Researcher: The target is a DUF5615 domain-containing protein from the Terrabacteria group: MRFLVDENTGVTVARWLREQGYEVFSVYEQARGIDDDTIIQKAFDENWILITSDKDFGEKVYRDKYPHRGVILLRLENERSANKIYILQQVLEQHKEQLADSFVVVTETQIRFARIR
The starting design is a 67-residue minibinder: QYSPEFGRYLRQAIRLFARQLEKLSEEKRATVAARIMQRLLENPDASNEEDDALLLEGYDEIDRAAQ
Where do they meet?

Modeller: The binder's first and third helices lie across a mostly helical site formed by two target stretches, Val11 to Glu19 and Glu79 to Tyr86. All structures here are computed, and each effect on binding is a judgment from a predicted interface rather than a measurement.

Researcher: What does Q20A do? Binder Gln20, in the first helix, rests against target Glu19 and hydrogen-bonds to it.

Modeller: It is computed to be favorable and becomes the running best. Ala20 still touches target Glu19, which gains a contact with binder Arg19 and a salt bridge with binder Lys23. Binder Leu56 also reaches target Thr12, while binder Phe6 and Gln12 leave target Arg80 and Asn83, respectively. A smaller side chain may let its positive neighbors approach the glutamate.

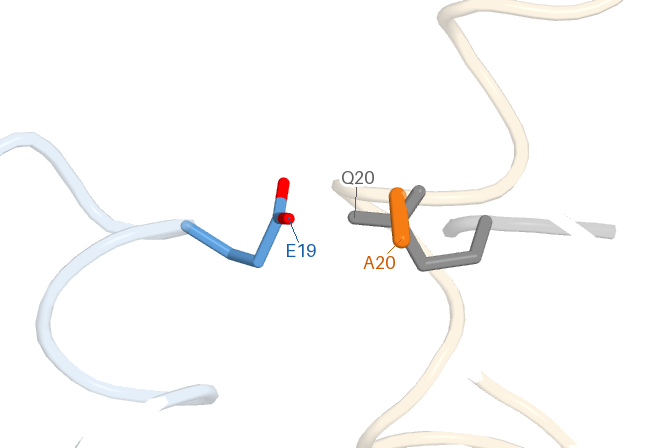
Q20A beside target Glu19, with the old side chain gray, the new one orange and target residues blue. Here and below, any dashes link polar atoms that lie close in one sampled model; the text counts only contacts that most of the models share.

Researcher: And Y59D? Binder Tyr59, in the third helix, lies against target Arg15.

Modeller: That is computed to be strongly unfavorable, leaving no reliable binding arrangement. Although aspartate could pair with arginine, it probably cannot replace the ring's broad packing surface.

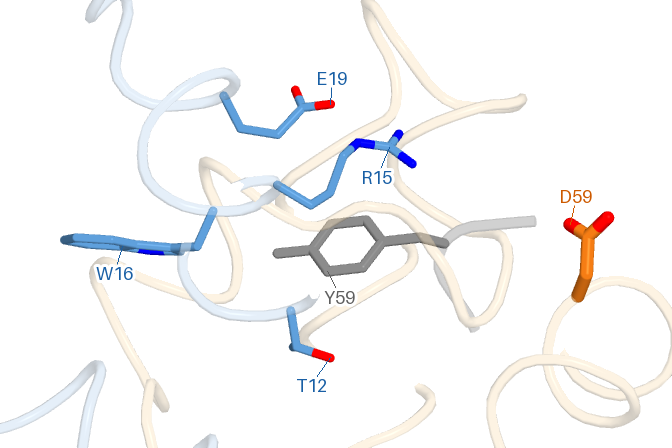
Y59D laid onto the earlier design's pose, with target Thr12, Arg15, Trp16 and Glu19.

Researcher: What about P44M, at a binder loop proline that only grazes target Arg80?

Modeller: The variant is computed to be very unfavorable and cannot be placed with confidence. So faint a contact doesn't explain this; proline's rigidity may shape the loop.

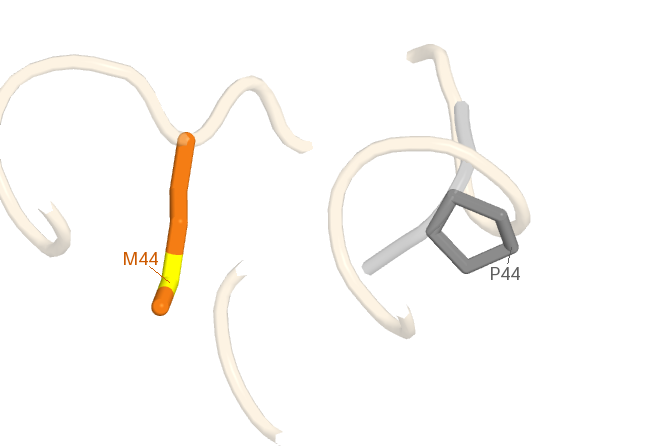
P44M laid onto the earlier design's pose, with no target residue near enough to draw.

Researcher: Binder Tyr9, in the first helix, sits against target Arg80 and Ala82. How does Y9H fare?

Modeller: Computed to be strongly favorable, it joins Q20A in the running best. His9 keeps only the Arg80 contact, while binder Gln12 takes up target Ala82 and binder Asp51 gains a salt bridge to target Arg80. The smaller ring may let these neighbors settle closer.

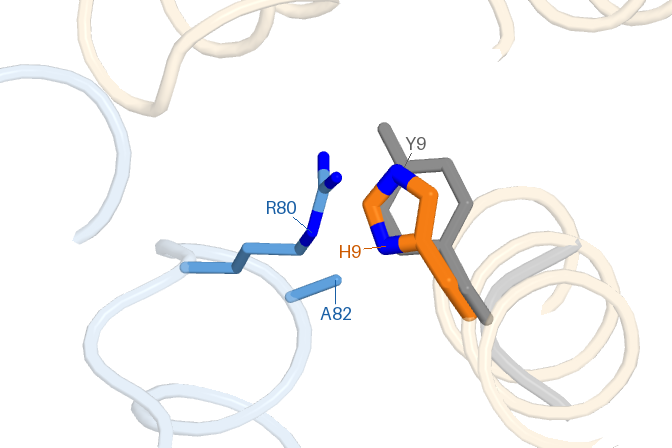
Y9H with target Arg80 and Ala82.

Researcher: What happens with L16R? Binder Leu16, in the first helix, nestles against target Ala82 and Ile85.

Modeller: Arginine is computed to be highly unfavorable, and no dependable complex emerges. Burying a charge against these nonpolar residues is probably costly.

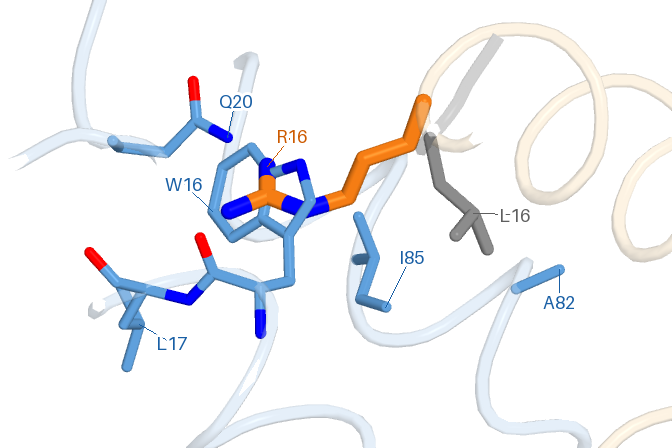
L16R laid onto the earlier design's pose, with target Trp16, Leu17, Gln20, Ala82 and Ile85.

Researcher: And L16Q, replacing the same leucine with an uncharged amide?

Modeller: It too is computed to be strongly unfavorable, with no convincing placement. The patch seems to disfavor polar groups even without a charge.

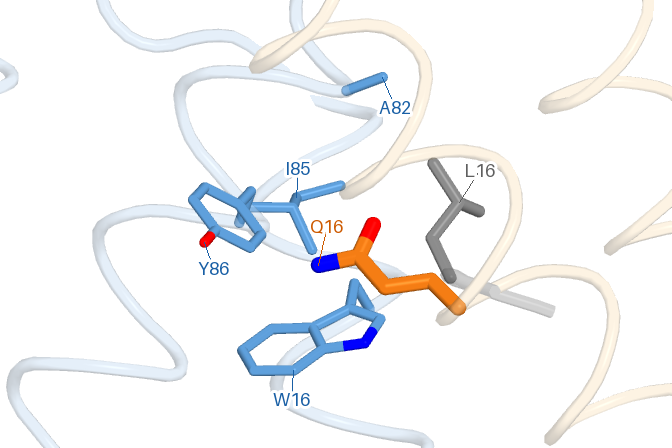
L16Q laid onto the earlier design's pose, with target Trp16, Ala82, Ile85 and Tyr86.

Researcher: The binder's own Arg15, in the first helix, brushes target Tyr86. What does R15Q do?

Modeller: The substitution is computed to be about neutral and isn't kept. Glutamine touches Tyr86 just as lightly, suggesting the charge contributes little.

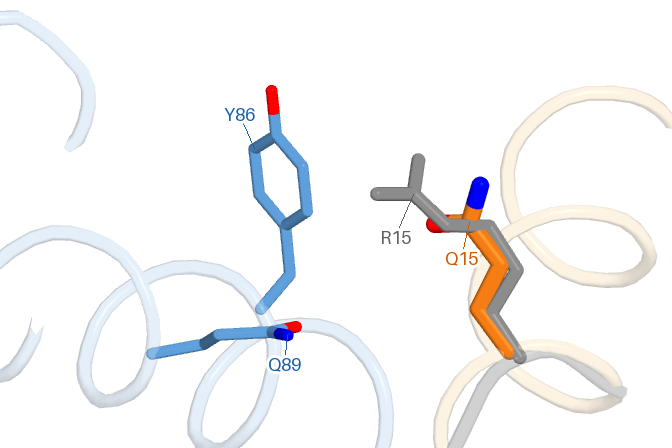
Binder R15Q with target Tyr86 and Gln89.

Researcher: And R15K, which keeps that arginine's charge near target Tyr86?

Modeller: Predicted binding is essentially unchanged, so arginine stays. Lysine makes no consistent target contact, which fits a peripheral position.

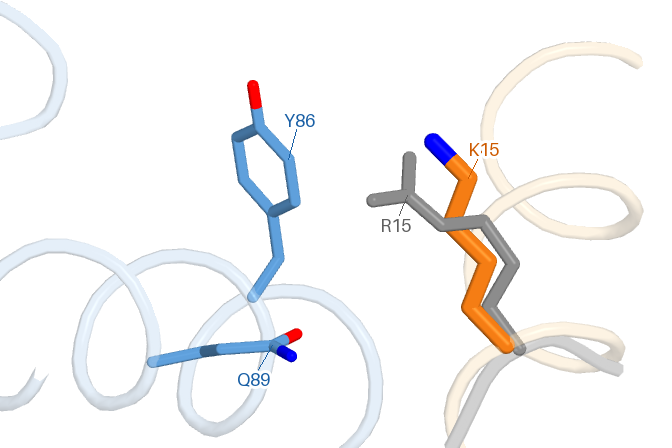
Binder R15K with target Tyr86 and Gln89.

Researcher: Binder Asp52, in the third helix, hydrogen-bonds to target Thr12 and Ser81. What about D52Y?

Modeller: Tyrosine is computed to be very unfavorable, leaving the binder's position uncertain. The aspartate links both stretches of the site, and a bulky ring probably cannot reproduce those bonds.

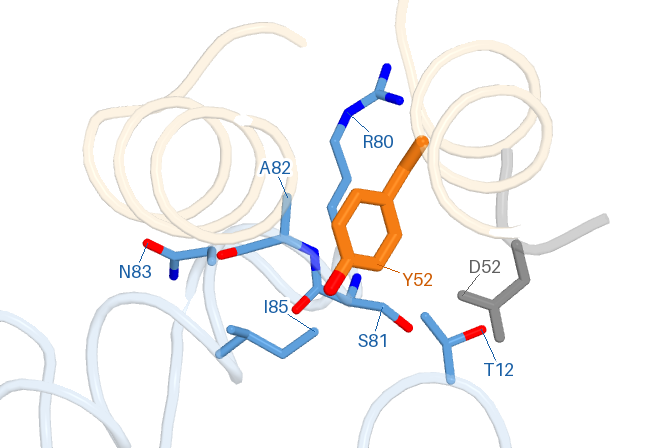
D52Y laid onto the earlier design's pose, with target Thr12, Arg80, Ser81, Ala82, Asn83 and Ile85.

Researcher: How does D60K fare? Binder Asp60, in the third helix, has only marginal contact with target Arg15 in the running best.

Modeller: Reversing the charge is computed to be strongly unfavorable, with no trustworthy arrangement. Charges act beyond direct contact, so lysine may turn an attraction to the arginine into repulsion.

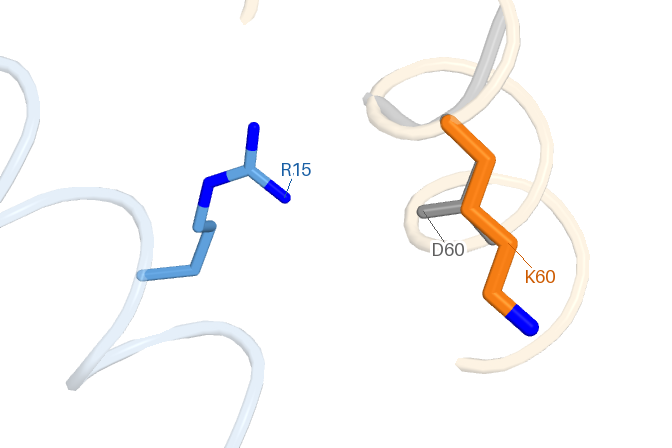
D60K laid onto the earlier design's pose, with target Arg15.

Researcher: And L56H? Binder Leu56, in the third helix, leans on target Val11 and Thr12.

Modeller: That is computed to be unfavorable. His56 keeps Val11 but exchanges Thr12 for packing and a hydrogen bond with target Arg15. Binder Asn48 gains contact with target Glu79, and binder Asp52 adds backbone-mediated hydrogen bonds with target Val11 and Thr12. These gains don't explain the decline; perhaps the ring fits that surface less well.

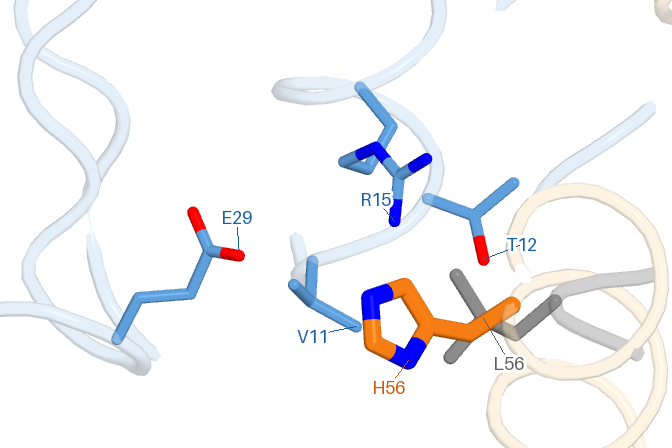
L56H with target Val11, Thr12, Arg15 and Glu29.

Researcher: What does D60N do to the binder aspartate that skims target Arg15?

Modeller: Despite its similar shape, asparagine is computed to be highly unfavorable and yields no reliable complex. Together with D60K, this suggests the negative charge itself matters.

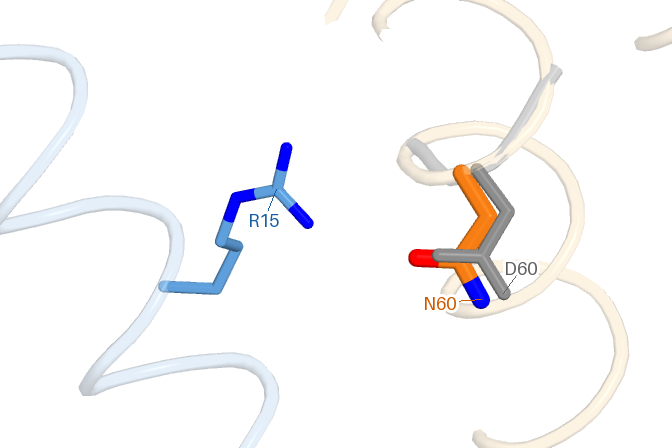
D60N laid onto the earlier design's pose, with target Arg15.

Researcher: And D52A, at the binder aspartate bonded to target Thr12 and Ser81?

Modeller: It is computed to be strongly unfavorable, without a settled placement. Both small and large replacements fare badly, so the lost carboxylate and its hydrogen bonds are the likely cause.

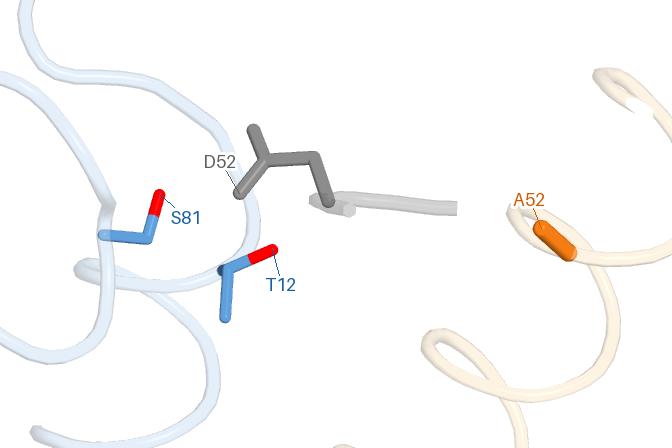
D52A laid onto the earlier design's pose, with target Thr12 and Ser81.

Researcher: What about L16M, at the binder leucine against target Ala82 and Ile85?

Modeller: Methionine is computed to be favorable and enters the running best alongside Y9H/Q20A. It keeps both contacts, and binder Gln12 regains its packing and hydrogen bond with target Asn83. Unlike arginine or glutamine, it is nonpolar, and its flexibility may allow a closer fit than leucine's.

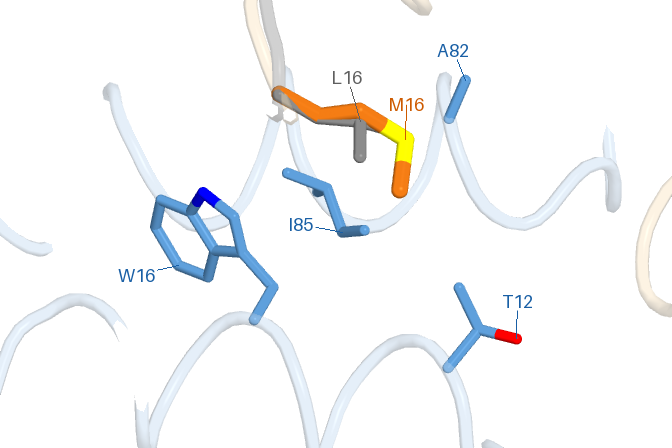
L16M with target Thr12, Trp16, Ala82 and Ile85.

Researcher: Binder Ala20 touches target Glu19. What happens with A20F?

Modeller: The variant is computed to be very unfavorable, and no clear binding mode remains. The ring probably crowds the glutamate.

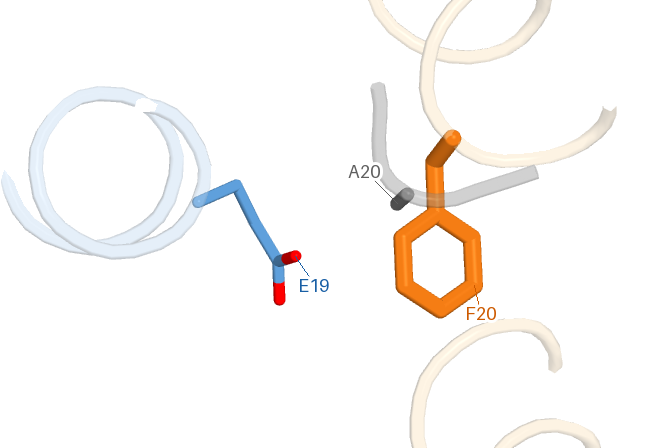
A20F laid onto the earlier design's pose, with target Glu19.

Researcher: And Y59K? Binder Tyr59 now lies against both target Arg15 and Glu19.

Modeller: Lysine is computed to be strongly unfavorable, with the complex poorly defined. Neither charge tried here stands in for tyrosine, which points to its ring packing.

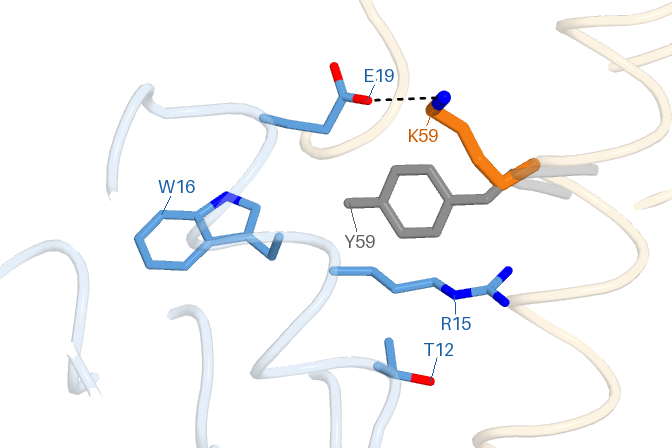
Y59K with target Thr12, Arg15, Trp16 and Glu19.

Researcher: How does L56E fare, at the binder leucine touching target Val11 and Thr12?

Modeller: It is computed to be roughly neutral, so leucine stays. Glu56 leaves Val11, touches and hydrogen-bonds to Thr12, and forms a salt bridge with target Arg15. Meanwhile binder Asp52 loses its bond to Thr12. The salt bridge, which histidine lacks, may offset the losses.

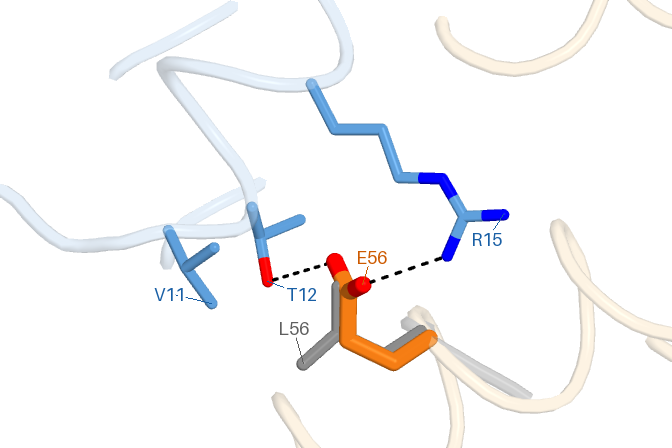
L56E with target Val11, Thr12 and Arg15.

Researcher: What about A20H, at the binder alanine beside target Glu19?

Modeller: This substitution is computed to be unfavorable. His20 touches and hydrogen-bonds to Glu19, and binder Asp63 no longer sits close to that like charge. Both sound helpful, but alanine outperforms glutamine, phenylalanine and histidine, so small size appears to matter more.

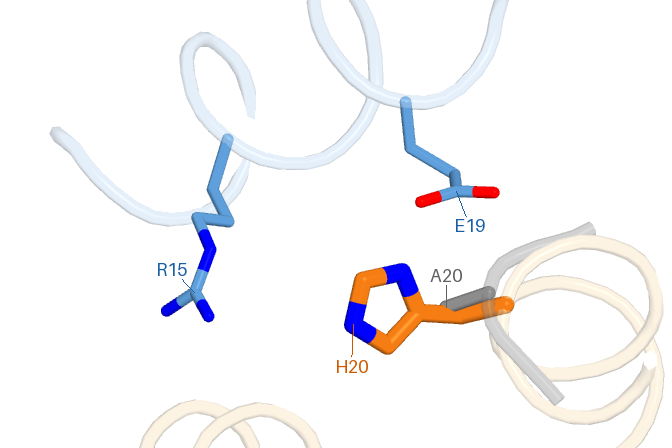
A20H with target Arg15 and Glu19.

Researcher: Binder Arg19, in the first helix, lightly contacts target Glu19 and Gln20. What does R19H do?

Modeller: It is computed to be strongly unfavorable. His19 retains both faint contacts, but binder Ala20 loses its packing against target Glu19. That hardly explains so large an effect; lost attraction between arginine and glutamate may contribute.

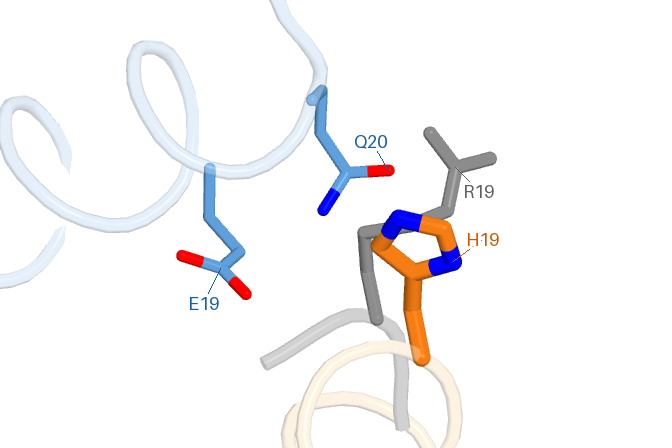
Binder R19H with target Glu19 and Gln20.

Researcher: Which design is best overall?

Modeller: Y9H/L16M/Q20A, which is computed to be strongly favorable relative to the start and has a confidently predicted interface. Its sequence is: QYSPEFGRHLRQAIRMFARALEKLSEEKRATVAARIMQRLLENPDASNEEDDALLLEGYDEIDRAAQ

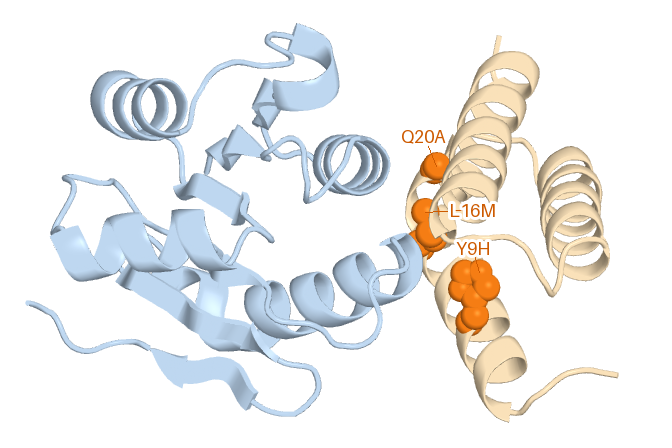
The whole final complex, with the target pale blue, the binder pale orange and side chains that differ from the start as orange spheres.

Researcher: What does this target want from a binder?

Modeller: On the binder's first helix, the predictions favor a nonpolar residue at 16, preferably methionine, against target Ala82 and Ile85. They prefer histidine over tyrosine at 9, beside target Arg80, and a small residue at 20, with positive Arg19 and Lys23 nearby, facing target Glu19. Binder Gln12 bonds to target Asn83, while binder position 15 tolerates glutamine or lysine.

On the third helix, they favor Asp52 bridging target Thr12 and Ser81, Tyr59's ring against target Arg15 and Glu19, and a negative charge at 60. Binder Asp51 and Asp63 pair with target Arg80 and Arg15, respectively, though no variant tests them. Binder position 56 accepts leucine or glutamate more readily than histidine.

The predictions argue against polar residues at binder position 16, bulk at 20, and the replacements tried for Asp52 and Tyr59. They also counsel care with binder Arg19, Pro44 and Asp60, where substitutions are costly despite little direct contact.